# Mutating a nanobody against a Flavobacteriaceae monooxygenase

The target is an antibiotic biosynthesis monooxygenase from Flavobacteriaceae: MKKSYLTVVAKIEVNETDKTSMLSELKQLVSKSKTEEGNIDYILHTDNDNPNEFFVFEQWTNTEALKKHSQSKHYMQFKKASEGKLKEFVVHKMTEMVI

The starting nanobody, numbered sequentially along its chain, is: QVQLQESGGGLVQAGGSLRLSCAASGSTLSKYVFGWYRQAPGKEREQVAGIFSDGTTTYADSVKGRFTISRDNDTVYLQMNSLKPEDTAVYYCAAQSEESLYTLSDDIYWGQGTQVTVSS

Here is the predicted structure of the unmutated complex.
Amino acid sequence: MKKSYLTVVAKIEVNETDKTSMLSELKQLVSKSKTEEGNIDYILHTDNDNPNEFFVFEQWTNTEALKKHSQSKHYMQFKKASEGKLKEFVVHKMTEMVI
Amino acid sequence: QVQLQESGGGLVQAGGSLRLSCAASGSTLSKYVFGWYRQAPGKEREQVAGIFSDGTTTYADSVKGRFTISRDNDTVYLQMNSLKPEDTAVYYCAAQSEESLYTLSDDIYWGQGTQVTVSS
Repeated sequence: MKKSYLTVVAKIEVNETDKTSMLSELKQLVSKSKTEEGNIDYILHTDNDNPNEFFVFEQWTNTEALKKHSQSKHYMQFKKASEGKLKEFVVHKMTEMVI
Repeated sequence: QVQLQESGGGLVQAGGSLRLSCAASGSTLSKYVFGWYRQAPGKEREQVAGIFSDGTTTYADSVKGRFTISRDNDTVYLQMNSLKPEDTAVYYCAAQSEESLYTLSDDIYWGQGTQVTVSS
């Protein structure tokens, strides 16, 4: 059995020289994303072993909400501001299994 | 590898309507999100509407309730009702693979644009 909400984990590794600016951009992305209809959680994490790695843990009520997020002004602004400043950007869209 | 051609722009009085069309051709487009963007003089290009392959639509707050995006095969439409002078802009059709929304780089294909002018 599967839960109906979506879980998203985004791994974001920044270039060391861009860390301060990218952290500022990530904070803005988080702040605005928490205000979206259909956002359950949007939580920024730092990796304990790699100081340039960040994870965003997200939960969305459904796929429509996540698609609207991907088309939001704040998401597109983050993508544009991040050009050339990230070593890695990987997104996993997941459904919780009922066990 | 995707080519986009807009049509349907023009001059219209405030309160009027226009319907923009975007003909898409090229590679397989089955998993592409299509969008309409606009750029007014001296302003940044902004998204006004998007449509995903499963029919999910998105709208900017400034056009919600007035504009409708739709898709019929490889043609994407923007119905613009209750037009205001602030809707005056060059309107661009855009296409992006849905997969690329979540990658490092953003490969967006753009049309050449069509002028919409709303007079008071």

All structures here are predicted, and every binding outcome is computed from them rather than measured.

## Leucine 101 to phenylalanine, threonine 103 to asparagine

Both mutations lie in the binder's CDR3 loop. Leu101 makes backbone hydrogen bonds with target Tyr75 and Lys79, and Thr103 makes one with Lys79.

Of the two, the starting design and this mutant, the better predicted binder is the starting design, by far. The mutant finds no reliable binding position. Larger side chains may disturb the backbone's fit, though either mutation could be responsible.

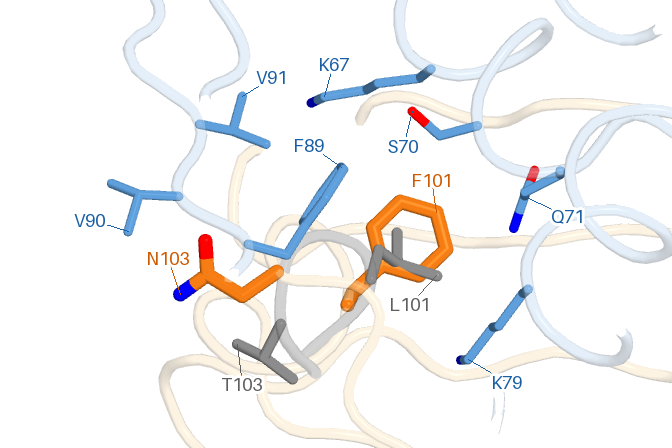
Leucine 101 to phenylalanine and threonine 103 to asparagine near target Gln71 and Lys79, with old side chains gray, new ones orange and target residues blue. Each close-up shows one of several predicted models, with close polar atoms joined by dashes; the discussion ignores those that don't recur across predictions.

## Phenylalanine 52 to glutamate, aspartate 54 to arginine, threonine 56 to lysine

In the binder's CDR2, Phe52 rests against target Lys67 and Gln71. Asp54 forms a salt bridge with that lysine, which Thr56 also touches.

The modelled interaction loses much of its strength against the running best, and no dependable complex emerges. The mutant gives up a ring and brings two positive charges toward target Lys67, so lost packing and repulsion are both plausible causes.

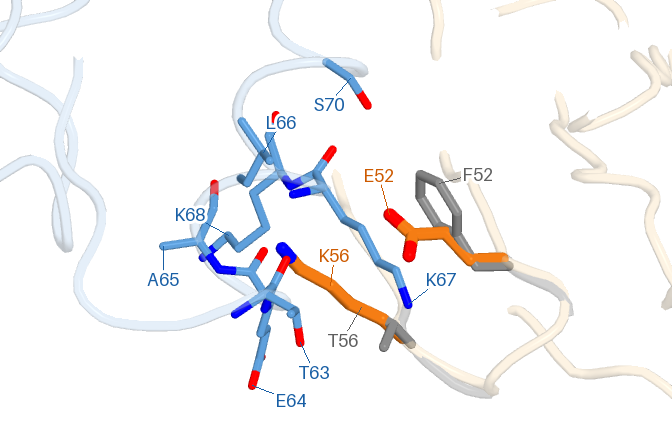
Phenylalanine 52 to glutamate and threonine 56 to lysine, overlaid on the earlier pose near target Glu64, Lys67 and Lys68.

## Leucine 101 to valine, tyrosine 102 to tryptophan, threonine 103 to serine

Between the backbone-bonded Leu101 and Thr103, the binder's Tyr102 contacts target Ser70, Val91 and Lys93.

The predicted takeaway is that binding improves, and all three mutations are carried forward. Trp102 keeps the tyrosine's partners and adds target Leu66, His69 and Tyr75. Val101 gains target Ser70, and the backbone bonds survive. The broader ring probably fills the space between helix and strand more fully, although its smaller neighbors may share the credit.

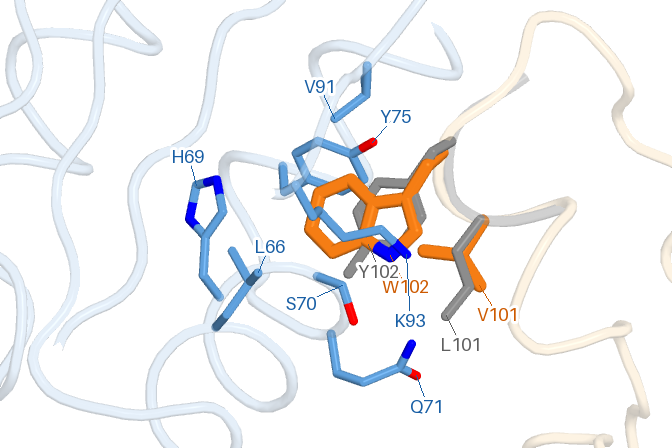
Tyrosine 102 to tryptophan and leucine 101 to valine, with target Leu66, His69, Ser70, Tyr75 and Val91.

## Phenylalanine 52 to tyrosine, leucine 104 to tyrosine

The binder's Phe52 lies against target Lys67 and Gln71, while Leu104 in CDR3 meets target Leu86 and Phe89.

The predicted binding outlook is strongly negative beside the running best. The mutant cannot be placed with confidence. An added hydroxyl at 52 or a bulky, partly polar ring at 104 may fit poorly against these surfaces.

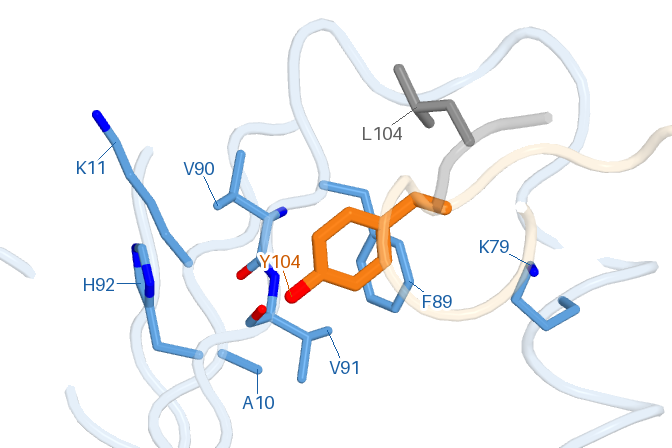
Leucine 104 to tyrosine, overlaid on the earlier pose near target Phe89, Val90 and Val91.

## Valine 33 to glycine, aspartate 106 to serine

The binder's Val33, in CDR1, only grazes target Gln71. Asp106, in CDR3, sits near the like-charged target Glu83.

Between this mutant and the running best, prediction heavily favors the running best. The mutant's placement is uncertain, which the old contacts do not explain. Glycine may loosen the binder enough to outweigh any relief from repulsion.

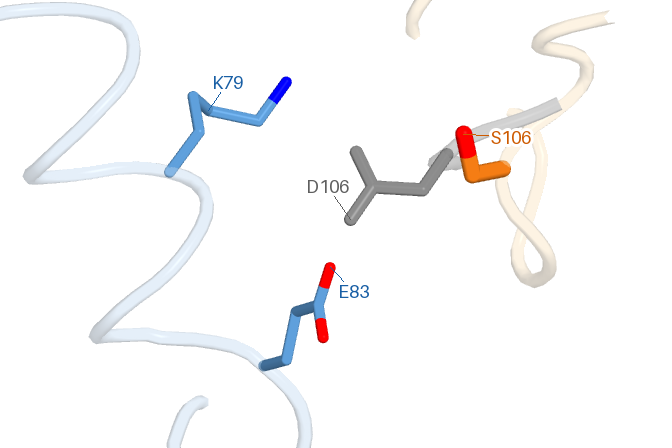
Aspartate 106 to serine, overlaid on the earlier pose near target Lys79 and Glu83.

## Phenylalanine 52 to valine, aspartate 106 to glutamate

The binder's Phe52 covers target Lys67 and Gln71, and Asp106 holds its negative charge near target Glu83.

The computed interaction is far weaker than that of the running best, with no convincing arrangement of the two proteins. Valine probably cannot cover the same surface as a ring, and glutamate retains the potentially repulsive charge.

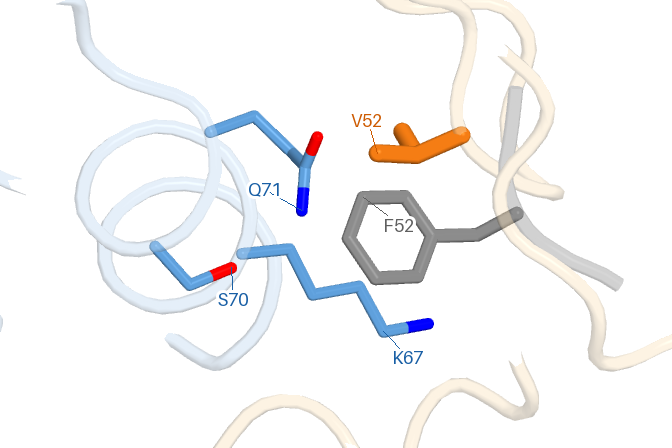
Phenylalanine 52 to valine, with target Lys67, Ser70 and Gln71.

## Serine 100 to aspartate, aspartate 106 to tyrosine

In the binder's CDR3, Ser100 brushes target Lys79, and Asp106 still neighbors target Glu83.

Here the takeaway is better predicted binding, and both mutations join the running best. Tyr106 lies along target Lys79, Ser82 and Glu83 and hydrogen-bonds to Ser82. Asp100 and Ser105 gain backbone bonds to target Lys79, while Val101 loses its own and Trp102 leaves target Lys93. Exchanging repulsion for packing and a hydrogen bond is a likely benefit, though Asp100 may also help.

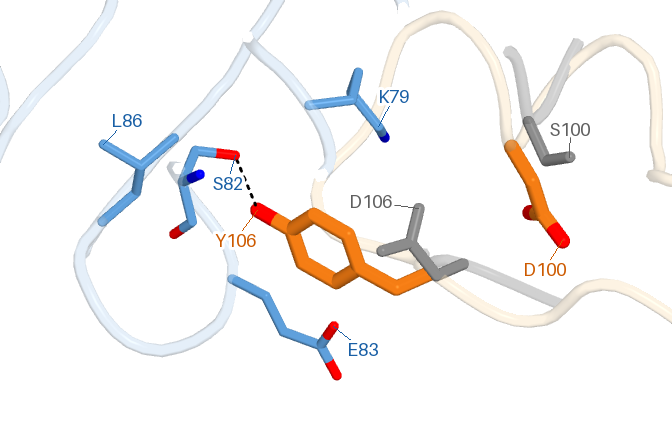
Aspartate 106 to tyrosine and serine 100 to aspartate, with target Lys79, Ser82 and Glu83.

## Threonine 56 to isoleucine, tryptophan 102 to isoleucine

The binder's Thr56 touches target Glu64 and Lys67. Trp102 nestles among target Leu66, His69, Ser70, Tyr75 and Val91.

The outlook for modelled binding is much poorer than for the running best. Ile56 keeps only target Glu64. Ile102 packs against just target Leu66 and Val91, with a backbone bond to Tyr75. Leu104 shifts from target Leu86 toward Tyr75, Phe78 and Lys79, and Asp100 and Ser103 lose their backbone bonds. The large ring may therefore help position the whole loop.

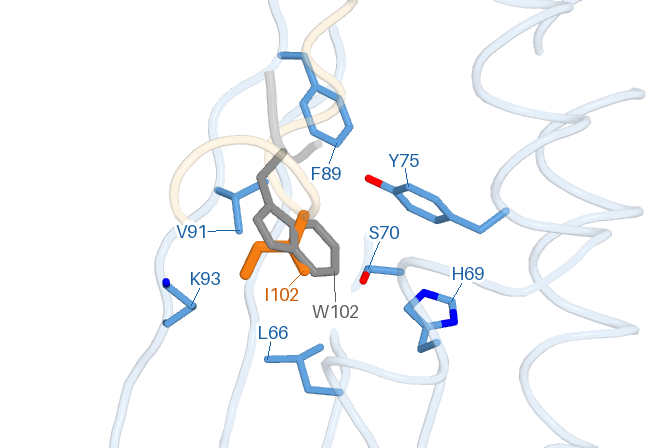
Tryptophan 102 to isoleucine, with target Leu66, His69, Tyr75 and Val91.

## Tyrosine 32 to leucine, aspartate 54 to serine

The binder's Tyr32, in CDR1, has no lasting contact with the target, whereas Asp54 pairs with target Lys67.

Of the two designs, the running best is expected to bind far better. No trustworthy complex is found for the mutant. Serine cannot form the salt bridge, a likely cost, but Tyr32 could also support the binder's loops.

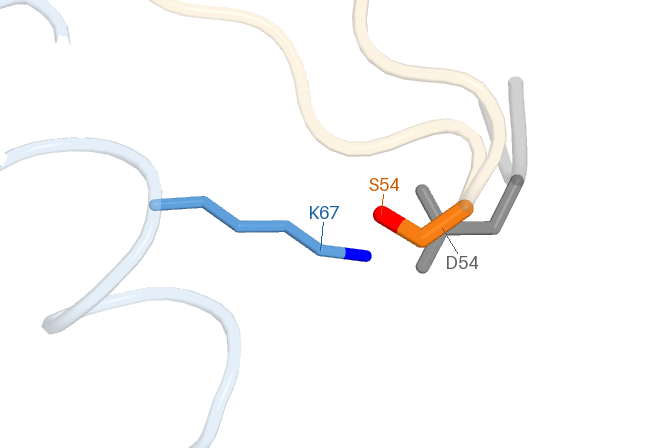
Aspartate 54 to serine, overlaid on the earlier pose beside target Lys67.

## Phenylalanine 52 to valine, aspartate 100 to leucine

The binder's Phe52 leans on target Lys67 and Gln71, and the backbone of Asp100 bonds to target Lys79.

The predicted interaction weakens sharply against the running best, and the binding position is again unresolved. A second setback with Val52 suggests that the ring matters, although removing a negative charge near target Lys79 could contribute.

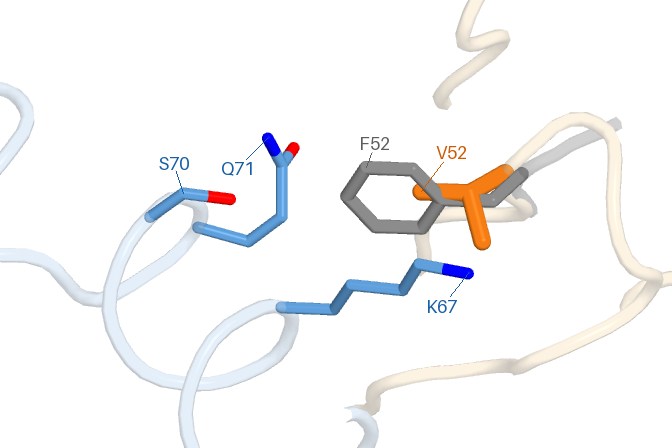
Phenylalanine 52 to valine, overlaid on the earlier pose near target Lys67, Ser70 and Gln71.

## Threonine 56 to aspartate, aspartate 100 to glutamate

The binder's Thr56 spans target Glu64 and Lys67, while Asp100 makes its backbone bond with target Lys79.

The computed takeaway is that binding deteriorates greatly. Asp56 gains a salt bridge to target Lys67 but leaves Glu64, and Glu100 scarcely reaches target Lys79. Elsewhere, binder Val33 gains target Gln71 and Glu44 pairs with target Lys73, while Gln47 and Thr58 lose Gln71 and Gln47 also leaves target Met76. The new salt bridges apparently cannot offset the altered fit.

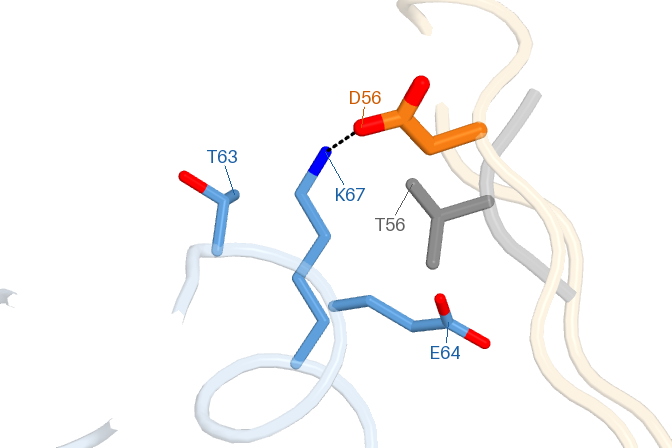
Threonine 56 to aspartate, with target Thr63, Glu64 and Lys67.

## Valine 33 to isoleucine, leucine 104 to phenylalanine, tyrosine 106 to phenylalanine

The binder's Val33 skims target Gln71, and Leu104 contacts target Leu86, Glu88 and Phe89. Tyr106 lies along target Lys79, Ser82 and Glu83, hydrogen-bonded to the serine.

The predicted outlook is negative relative to the running best. Ile33 meets target Gln71 more fully and Phe104 adds target Lys87, but Phe106 touches only target Lys79 and Lys80. Without a hydroxyl, it cannot make the side-chain bond to Ser82, which may outweigh the added packing.

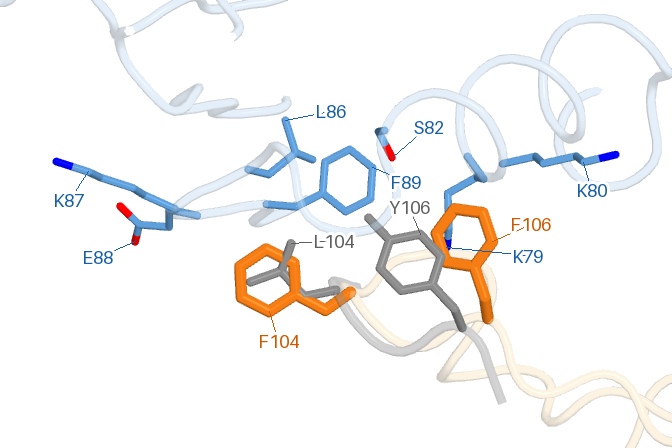
Leucine 104 and tyrosine 106 to phenylalanine, with target Lys79, Ser82, Leu86 and Phe89.

## Phenylalanine 52 to leucine, aspartate 100 to serine, leucine 104 to isoleucine

The binder's Phe52 contacts target Lys67 and Gln71, Asp100 bonds to target Lys79, and Leu104 sits against target Leu86, Glu88 and Phe89.

The running best is by far the better modelled binder of the pair, and the mutant has no well-defined position on the target. Both packing residues remain hydrophobic, so shape may matter as much as nonpolar character. Reversing the mutation at 100 is another possible cause.

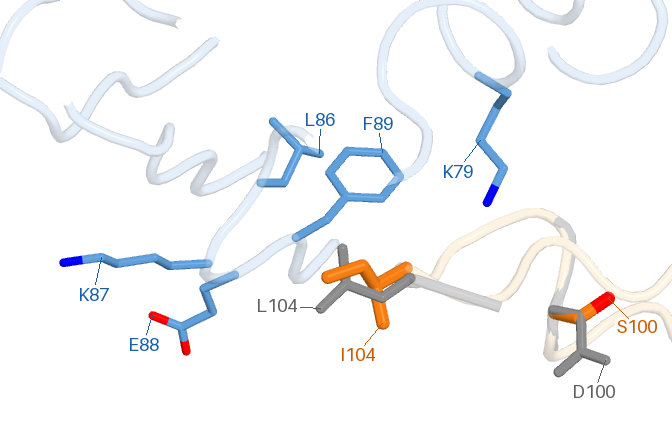
Leucine 104 to isoleucine and aspartate 100 to serine, with target Lys79, Leu86 and Phe89.

## Serine 103 to threonine, leucine 104 to serine, tyrosine 106 to tryptophan

The binder's Ser103 bonds through its backbone to target Lys79. Leu104 covers target Leu86, Glu88 and Phe89, while Tyr106 contacts target Lys79, Ser82 and Glu83.

The expected interaction loses strength against the running best. Thr103 keeps the backbone bond, but Ser104 reaches only target Phe89. Trp106 lies against target Met76, Lys79 and Lys80, without the bond to Ser82. Reduced hydrophobic cover and the lost hydrogen bond probably both count.

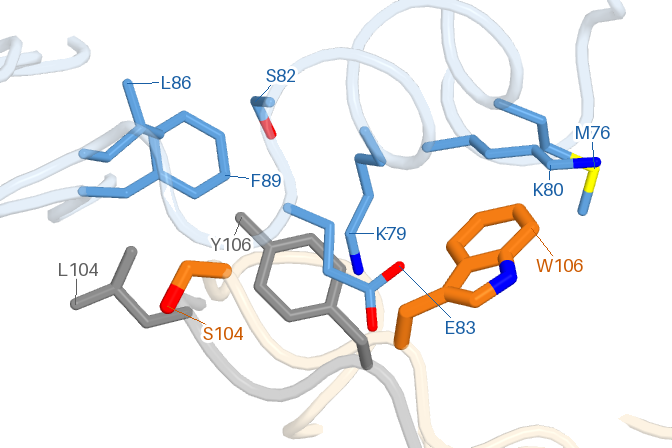
Tyrosine 106 to tryptophan and leucine 104 to serine, with target Met76, Lys79, Ser82 and Phe89.

## Valine 101 to proline, tyrosine 106 to glutamate

The binder's Val101 makes a backbone bond with target Tyr75, and Tyr106 rests along target Lys79, Ser82 and Glu83.

The takeaway is a large fall in predicted binding, with no credible complex. Proline restricts the backbone and removes its amide hydrogen, while glutamate returns a negative charge near target Glu83. Either could unseat the loop.

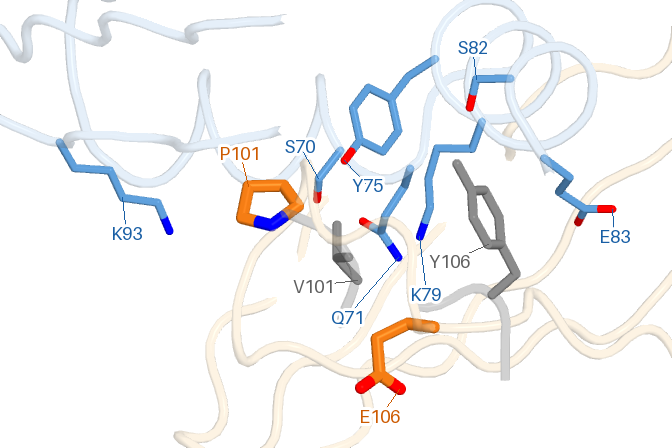
Valine 101 to proline and tyrosine 106 to glutamate, with target Tyr75, Lys79, Ser82 and Glu83.

## Valine 33 to tyrosine, serine 105 to asparagine

The binder's Val33 makes only glancing contact with target Gln71, and Ser105 has a backbone bond to target Lys79.

The computed outlook is positive, and this mutant becomes the running best. Tyr33 settles against target Gln71, and Asn105 preserves the backbone bond. Binder Gln96 takes over hydrogen bonding to Gln71 from framework Gln47, which also leaves target Met76. Val101 gains packing with target Tyr75, while Thr56 loses target Lys67. A better enclosure of Gln71 may explain the gain, though neither mutation is tested alone.

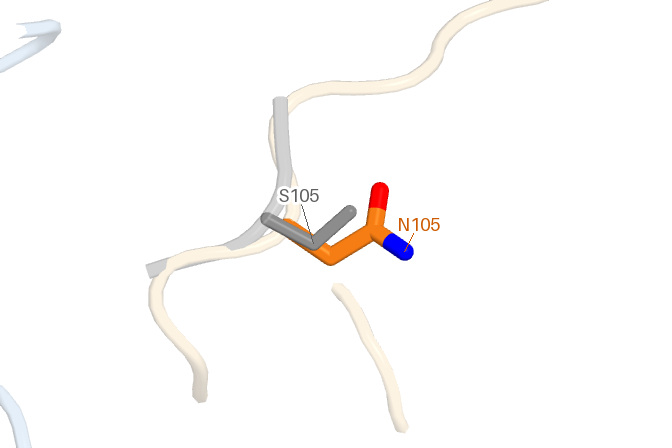
Serine 105 to asparagine, with no target residue near enough to be drawn.

## The final design

The best design overall carries Tyr33, Asp100, Val101, Trp102, Ser103, Asn105 and Tyr106. Its interface is modelled with confidence, and it is predicted to bind far better than the starting nanobody.

Its sequence is: QVQLQESGGGLVQAGGSLRLSCAASGSTLSKYYFGWYRQAPGKEREQVAGIFSDGTTTYADSVKGRFTISRDNDTVYLQMNSLKPEDTAVYYCAAQSEEDVWSLNYDIYWGQGTQVTVSS

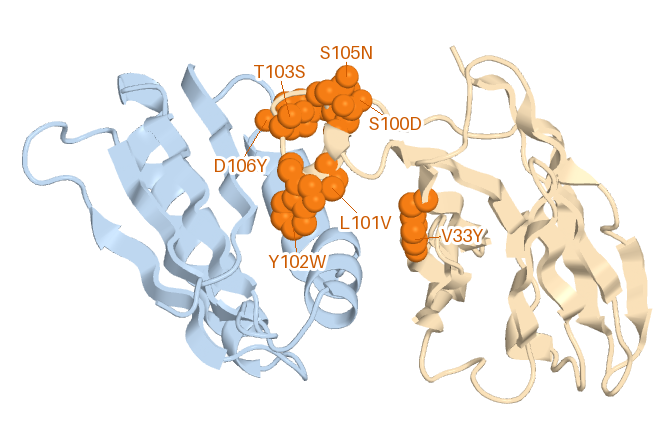
The final complex, with the target pale blue, the binder pale orange and side chains that differ from the start as orange spheres.

## What the target wants from a binder

The predictions favor a CDR3 with tryptophan at 102 among target Leu66, His69, Ser70, Tyr75 and Val91, and leucine at 104 against target Leu86 and Phe89. At 106 they favor tyrosine, which offers both a ring and a hydrogen bond to target Ser82. Compact residues at 101, 103 and 105 accompany backbone bonds to target Tyr75 and Lys79. Aspartate is retained at 100, although its bond is not evident in the final interface.

Around target Lys67 and Gln71, the favored binder residues are phenylalanine at 52, a negative aspartate at 54 and tyrosine at 33, with threonine at 56 touching target Glu64.

The predictions discourage positive charge near target Lys67, negative charge near target Glu83, proline at 101, a small side chain at 102, and replacing binder Phe52 or Leu104 even with similar residues. Because every mutant combines mutations, each of these preferences remains an inference.